The starting design is an 89-residue, largely helical minibinder for which the model finds no settled position on its target, a DUF3301 domain-containing protein from Marinomonas.

Target sequence: MYISLSDICIALGLASILYAWWANIRAREYALSYVKKHCQSLDLQLLDDTVAGTKWRISWKNGQFGVIRQYDFEFTSNGIARYPGNVIMTPSRKMDIWLSPHQI

Starting design: DYEDIQIEAIIGRIKQNKKLKEKIKNAKKNGKSKEEIKEIVKKAAENSPGTYGFLAKFVDDDDDDILTIVDMSIENATDQLKKLLKKKA

Folding the sequences together gives this model.
């Protein structure tokens, strides 16, 4: 029975892609929930009920691998004007949300 | 003129974050302790509480990712500035 080095590399690559995909889905859901709640607490509306993952960075903390993620979104105060916002989420799920200056 | 107000606010955000980044980099280069770096961030938050309040949370939680977060904030603000300038031009 023969298993080549390329077969092992392909299997590891596929597993890594599936894990990364799953991790990104989970992270986006977490960020979306936070952004929606934050906007609602300020009487703002998150447009399209979505956030877009735009940037990420690798974090090494105490020998543990993690990913710091950034999501962009748009919100409105009056239903007419669109204002940009973003959130940066750490592997520990701490959120840094920024909302651009907006009109009431 | 609302876009002009947004552009000015974003430029201010970039300037403040770059200043903080350089202070933290210089502190690490000079071998300052984590406690001294925490004081630098807290001082920045006192001078601009709306801008740096979130960074103080990371410092208090012993997070080593503060430079990475500042870099991401600068990149995001720069991207938003570019979008607004293209839209206005």
């Amino acid at each position: 029975m023969y298993i080549s080095l390329s077969d092992i590399c392909i299997a590891l690559g596929l597993a890594s892609i599936l894990y990364a995909w799953w991790a990104n889905i989970r992270a986006r859901e977490y960020a979306l929930s936070y952004v929606k709640k934050h906007c609602q607490s300020l009487d703002l509306q998150l447009l399209d009920d979505t956030v877009a993952g735009t940037k990420w960075r690798i974090s090494w903390k105490n020998g543990q691998f993690g990913v710091i993620r950034q999501y962009d979104f748009e919100f409105t105060s009056n239903g007419i004007a669109r204002y940009p916002g973003n959130v940066i989420m750490t592997p520990s799920r701490k959120m840094d949300i920024w909302l651009s200056p907006h009109q009431i | 003129d609302y876009e002009d107000i947004q552009i000015e606010a974003i430029i201010g955000r970039i300037k403040q974050n770059k200043k903080l980044k350089e202070k933290i980099k210089n502190a690490k280069k000079n071998g300052k302790s984590k406690e001294e770096i925490k004081e630098i961030v807290k001082k920045a938050a006192e001078n601009s509480p709306g801008t740096y309040g979130f960074l103080a949370k990371f410092v208090d939680d012993d997070d080593d990712d503060i430079l990475t977060i500042v870099d991401m904030s600068i990149e995001n603000a720069t991207d938003q500035l570019k979008k607004l300038l293209k839209k206005k031009a």

Every structure and outcome here is computed, and none rests on a binding measurement. Each trial makes substitutions in the binder and is compared with the reference, the best design so far.

Trial 1 makes E75Y in helix 3, where the glutamate has no assignable partner. Predicted affinity decreases. The binder still lacks a defined position, so contacts cannot explain the cost of trading an acid for an aromatic ring.

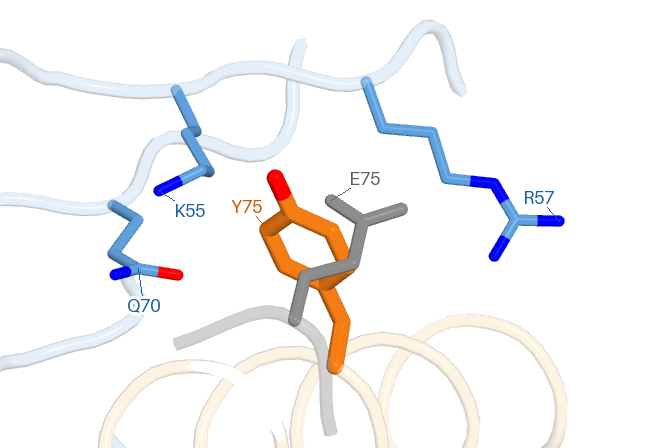
E75Y near target K55, R57 and Q70, with the old side chain gray, the new one orange and target residues blue. Dashes in these pictures mark polar contacts in a single prediction; some don't hold up in repeat predictions, and the text doesn't count them.

Trial 2 makes M72I on the same helix, again without reliable contacts to start from. The variant is predicted to bind worse and remains unplaced. The shorter, branched isoleucine may fit less readily than flexible methionine.

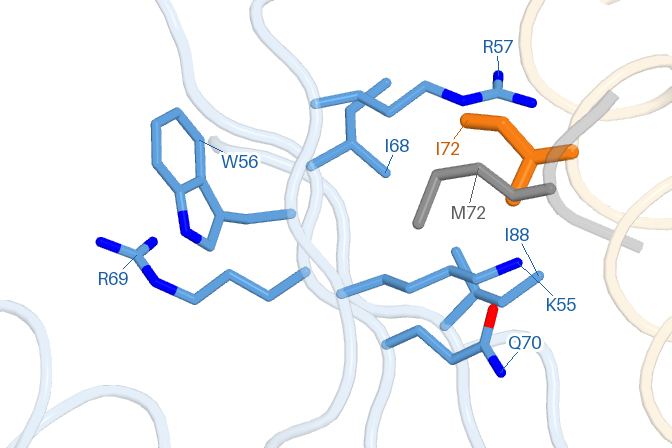
M72I with target residues including K55, R57, I68 and I88.

Trial 3 makes Y2H in helix 1, replacing a tyrosine with no known partner. Predicted affinity is about unchanged. The histidine packs against target Q103 and hydrogen-bonds to it, to no evident benefit, and the starting design remains the reference.

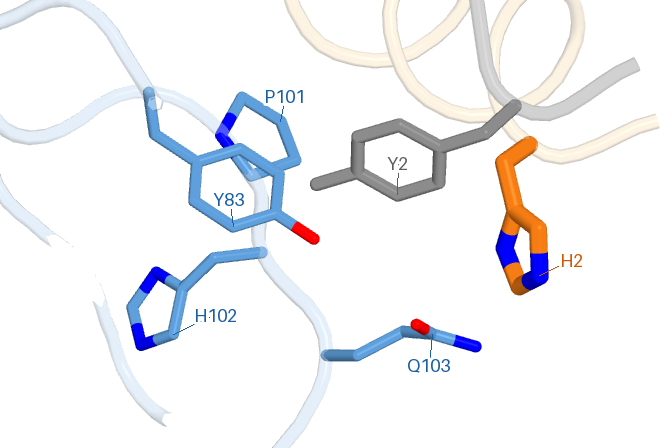
Y2H beside target Y83, P101, H102 and Q103.

Trial 4 pairs N76H with A77H in helix 3, where neither old residue has dependable contacts. By the model, this design is more likely to bind, and it becomes the reference. The binder now has a defined position, with H76 against target N86 and H77 against target W98. The larger rings may help seat the helix on the target's strands, though their contributions cannot be separated.

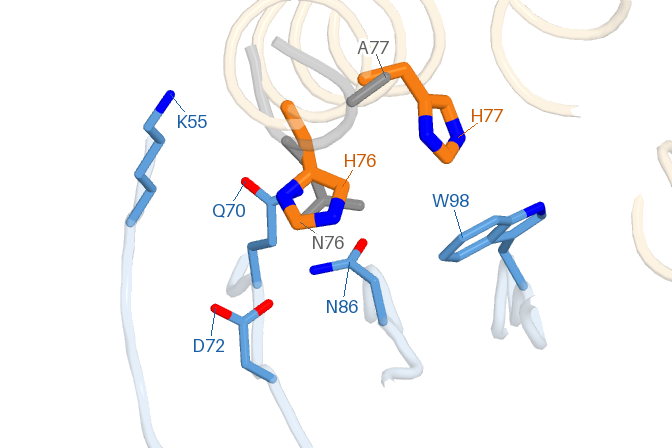
N76H and A77H with target Q70, N86, W98 and nearby residues.

Trial 5 makes M72R. In the new reference, the methionine nestles among target K55, R57, I68, Q70 and I88. Predicted affinity decreases sharply, and the binder loses its defined position. Arginine probably suffers from bringing positive charge to a partly nonpolar site bordered by lysine and arginine.

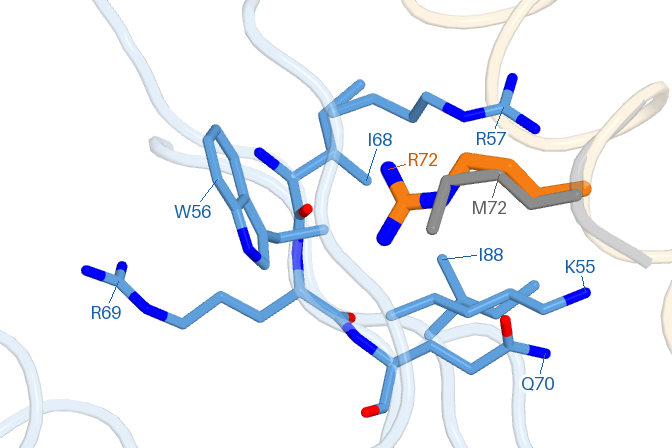
M72R overlaid on the reference position, among target K55, R57, I68, Q70 and I88.

Trial 6 combines I10L and E75P. Binder I10 grazes target W98, while E75 forms salt bridges with target K55 and R57. The pair is computed to be unfavorable, and no reliable placement survives. Proline removes the acid and tends to disrupt helices, making it the likelier cause, although I10L may contribute.

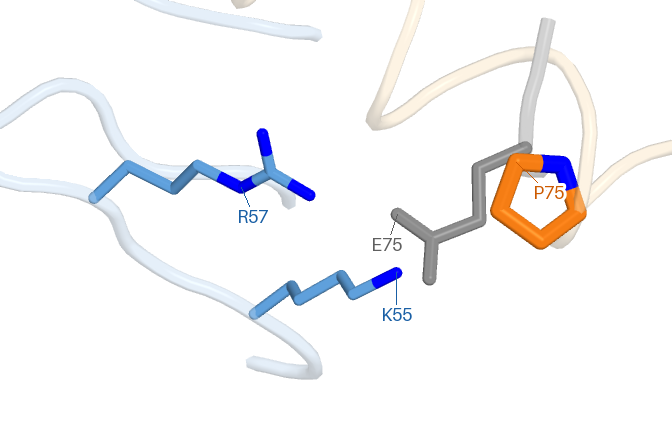
E75P beside target K55 and R57.

Trial 7 makes D61Y, I69K and H77F. Binder D61 has a backbone hydrogen bond with target K61, I69 lies against target I88, T90 and D96, and H77 touches target W98. This variant is predicted to bind far worse, and its position is unresolved. Lysine may sit poorly against nonpolar I88, but any of the three substitutions could be responsible.

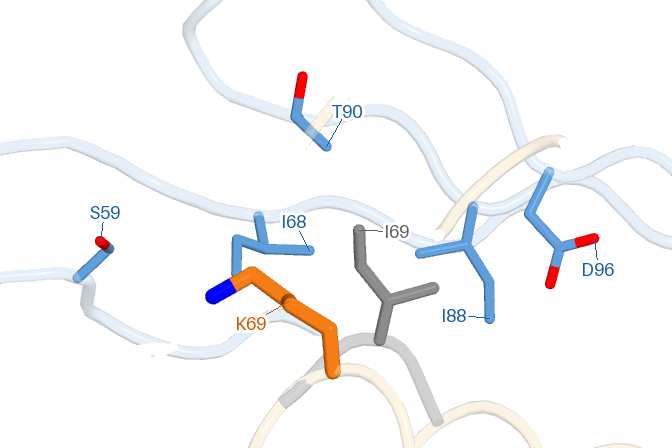
I69K overlaid on the reference position, near target I88, T90 and D96.

Trial 8 makes H77L and Q80I, replacing helix 3 residues that both rest on target W98. The pair is computed to be roughly neutral and is not kept. Both new side chains still meet W98, and I80 also reaches target P84. Elsewhere, binder D61 gains a salt bridge with target K94 while binder R13 loses one with target D96, so gains and losses may cancel.

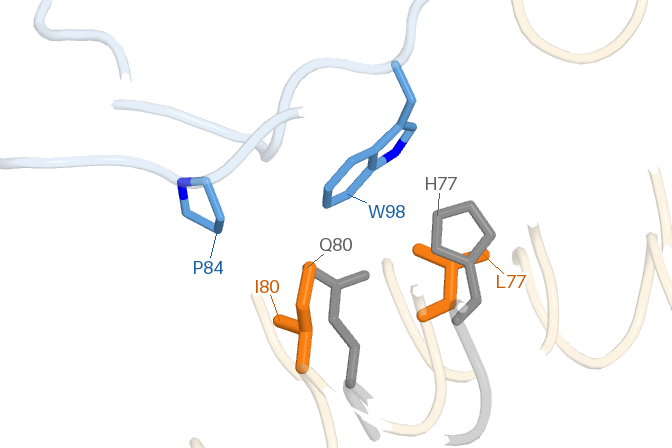
H77L and Q80I beside target P84 and W98.

Trial 9 makes T68I, where the binder's threonine touches target R57 and I68. Predicted affinity hardly moves, and the reference stands. Isoleucine meets the same partners, apparently adding little. Again, a salt bridge to target K94 appears as one to target D96 disappears.

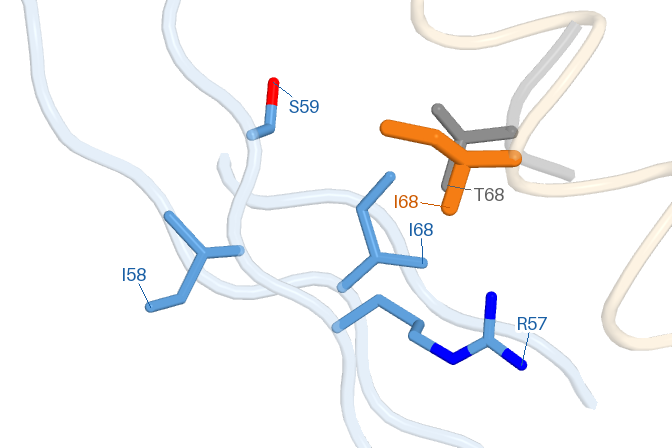
T68I facing target R57, I58, S59 and I68.

Trial 10 makes F54S, K57D and D61A in the loop before helix 3. Binder F54 lies on target M95 and D96, while binder K57 and D61 have backbone hydrogen bonds with target K94 and K61, respectively. Predicted affinity increases, and all three are carried forward. Yet S54 only brushes target M95, D57 only brushes target K94, and A61 has no consistent partner. These sparser contacts do not explain the gain; removing bulk, or a positive charge near K94, might let the loop settle better.

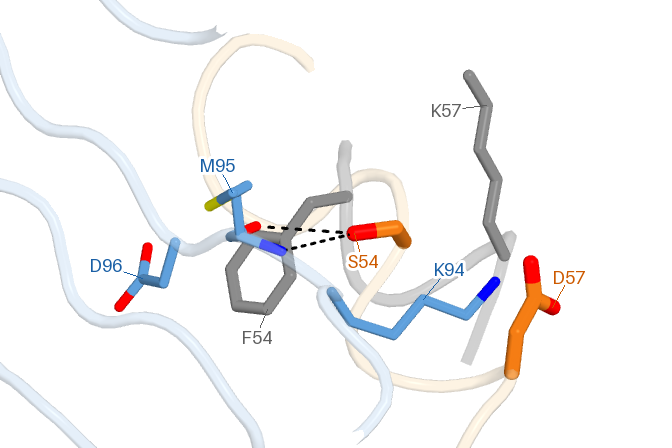
F54S and K57D beside target K94, M95 and D96.

Trial 11 makes A9G, Y52V and I69R. Binder A9 touches target P101, Y52 has no lasting contact, and I69 meets target I88 and D96. The model finds this design much less likely to bind and cannot place it reliably. A long, positive side chain at 69 again accompanies a large loss, but glycine could also weaken helix 1, and no substitution is isolated.

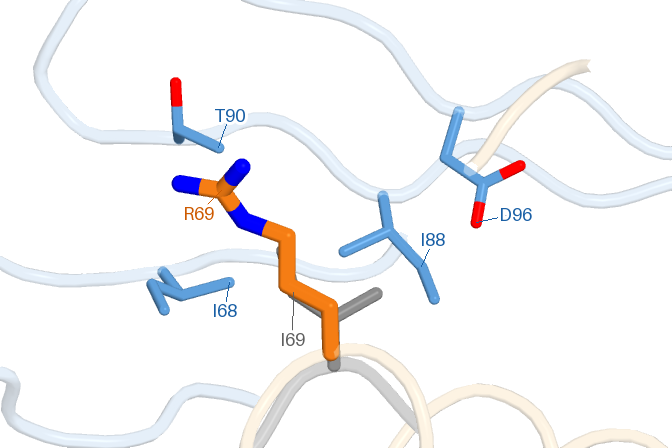
I69R near target I68, I88, T90 and D96.

Trial 12 makes S73D, at a helix 3 serine in light contact with target I88. Predicted affinity stays about level, and the serine is retained. The aspartate lies near the like charge of target D96, a repulsion perhaps offset by a salt bridge between binder D79 and target K55.

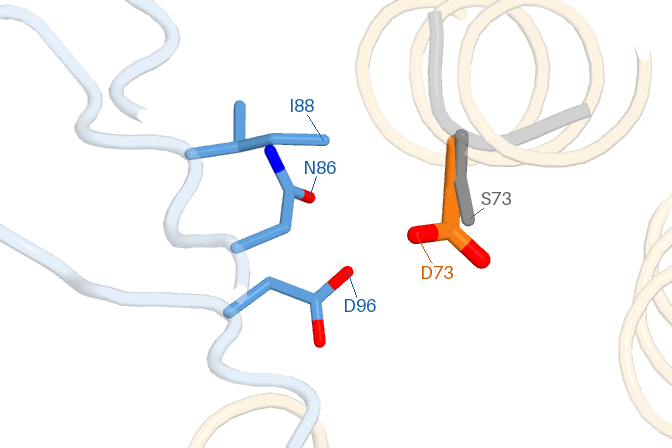
S73D near target N86, I88 and D96.

Trial 13 makes I69T, at the isoleucine resting on target I88 and D96. The substitution is computed to be favorable and joins the reference. Threonine keeps both partners, while binder M72 reaches target W56, D79 pairs with target K55, and Y2 hydrogen-bonds to target S100. A smaller, partly polar side chain may suit this mixed surface and let the helix settle.

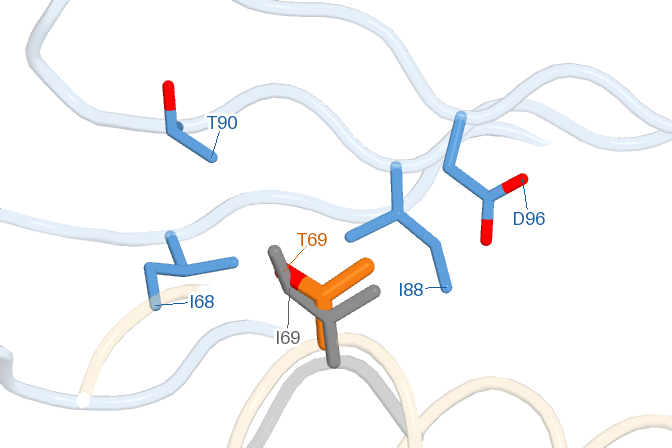
I69T with target I68, I88, T90 and D96.

Trial 14 makes L55K in the binder's loop, where leucine makes only glancing contact with target M95. The variant is predicted to bind better and becomes the reference. The lysine packs against target H38, and its backbone hydrogen-bonds to that of target I97. Binder T51, Y52 and G53 gain contacts with target P101, H102 and H38, respectively, suggesting that the benefit comes from reseating the whole loop.

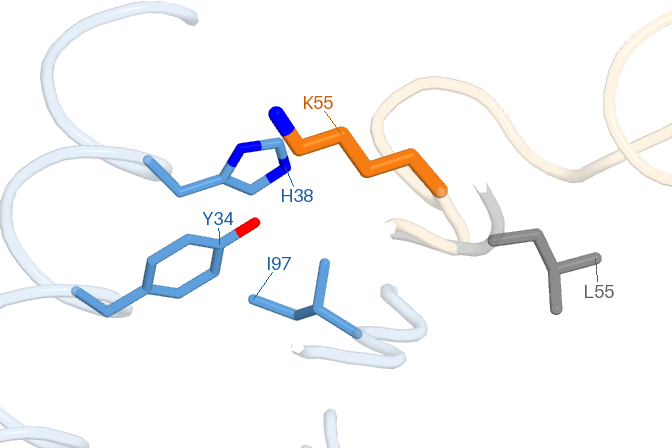
L55K near target Y34, H38 and I97, with the old binder overlaid on the new position.

Trial 15 makes T68I in the present reference, whose threonine still touches target R57 and I68. Predicted affinity increases, and the substitution is kept. Isoleucine now also reaches target S59, although binder T69 loses touch with target D96. The contrast with trial 9 suggests that the extra nonpolar bulk pays off only after the intervening changes to the loop and position 69.

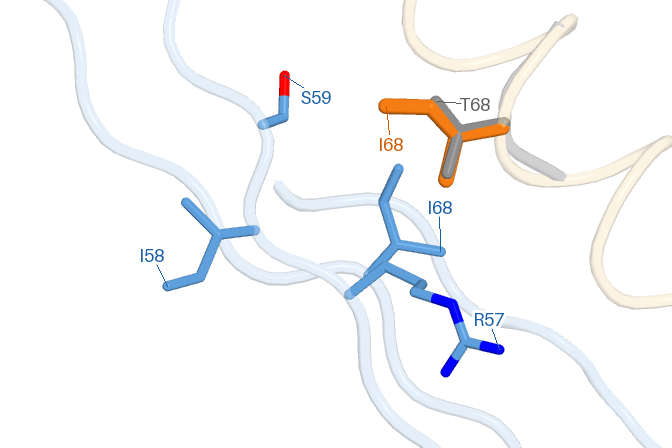
T68I against target R57, I58, S59 and I68.

Trial 16 makes S54G. The binder's serine by now packs on target W98 and hydrogen-bonds to the backbone of target L99. By the model, the variant is less likely to bind. Glycine instead makes a backbone hydrogen bond with target Y34, while binder T51 stops packing on target P101 and Y52 leaves target L42 and I104. The serine's small polar side chain probably helps hold the loop in place.

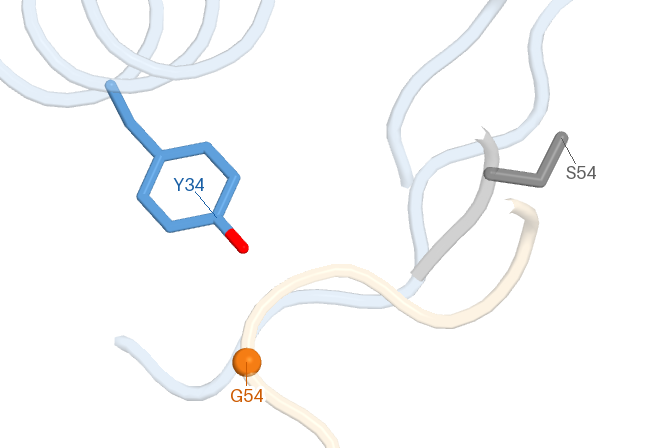
S54G near target Y34, with the old binder overlaid on the new position.

Trial 17 combines K55S and S73G. Binder K55 packs on target H38 and pairs backbones with target I97, while S73 skims target I88 and D96. Predicted affinity decreases. S55 only grazes target Y34, and G73 only target I88. The loop gains contacts with target K94, but binder Y52 again leaves target L42 and I104. Losing the long lysine may unseat the loop, though glycine could also destabilize helix 3.

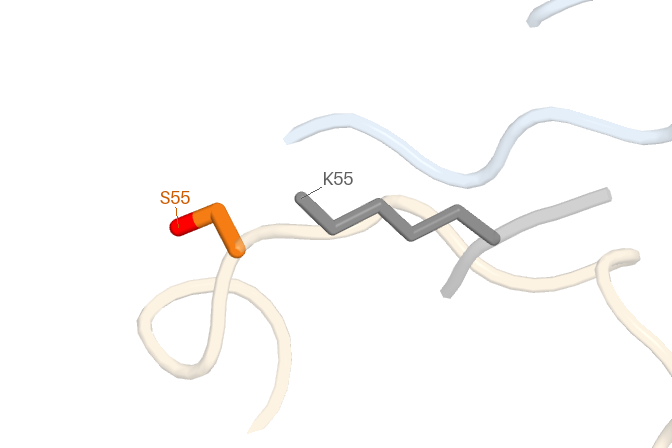
K55S with the old binder overlaid on the new position and no target residue close enough to draw.

The best design is that of trial 15, carrying F54S, L55K, K57D, D61A, T68I, I69T, N76H and A77H. It is predicted to bind far better than the start, with a confidently modelled interface.

Final design: DYEDIQIEAIIGRIKQNKKLKEKIKNAKKNGKSKEEIKEIVKKAAENSPGTYGSKADFVDADDDDILITVDMSIEHHTDQLKKLLKKKA

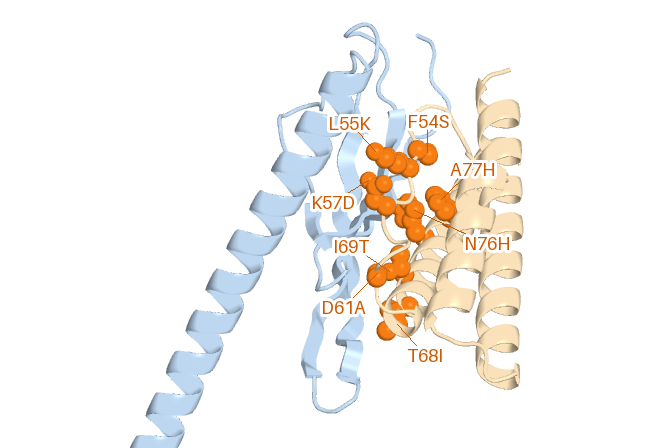
The final complex, with the target pale blue, the binder pale orange and substituted side chains as orange spheres.

The predictions favor a binder that lays helix 3 across the target's strands. Methionine at 72 fits among target K55, R57, I68 and I88, flanked by a nonpolar isoleucine at 68 and a compact threonine at 69. Acids at binder 62 and 65 meet target K61, and those at 75 and 79 meet the K55/R57 patch. Histidine at 76 hydrogen-bonds to target Q70 and N86, while binder I10, R13, H77 and Q80 gather around target W98. Binder Y2, I5 and A9 cover target P101, though many of these contacts are not tested individually.

In the loop, the model favors serine at 54 for hydrogen bonding to target L99 and lysine at 55 against target H38, with binder Y52 resting on target L42, H102 and I104. It disfavors arginine or isoleucine at 72, tyrosine at 75 and glycine at 54. Proline at 75, long positive side chains at 69, serine at 55 and glycine within the helices also look worth avoiding, though they appear only alongside other substitutions.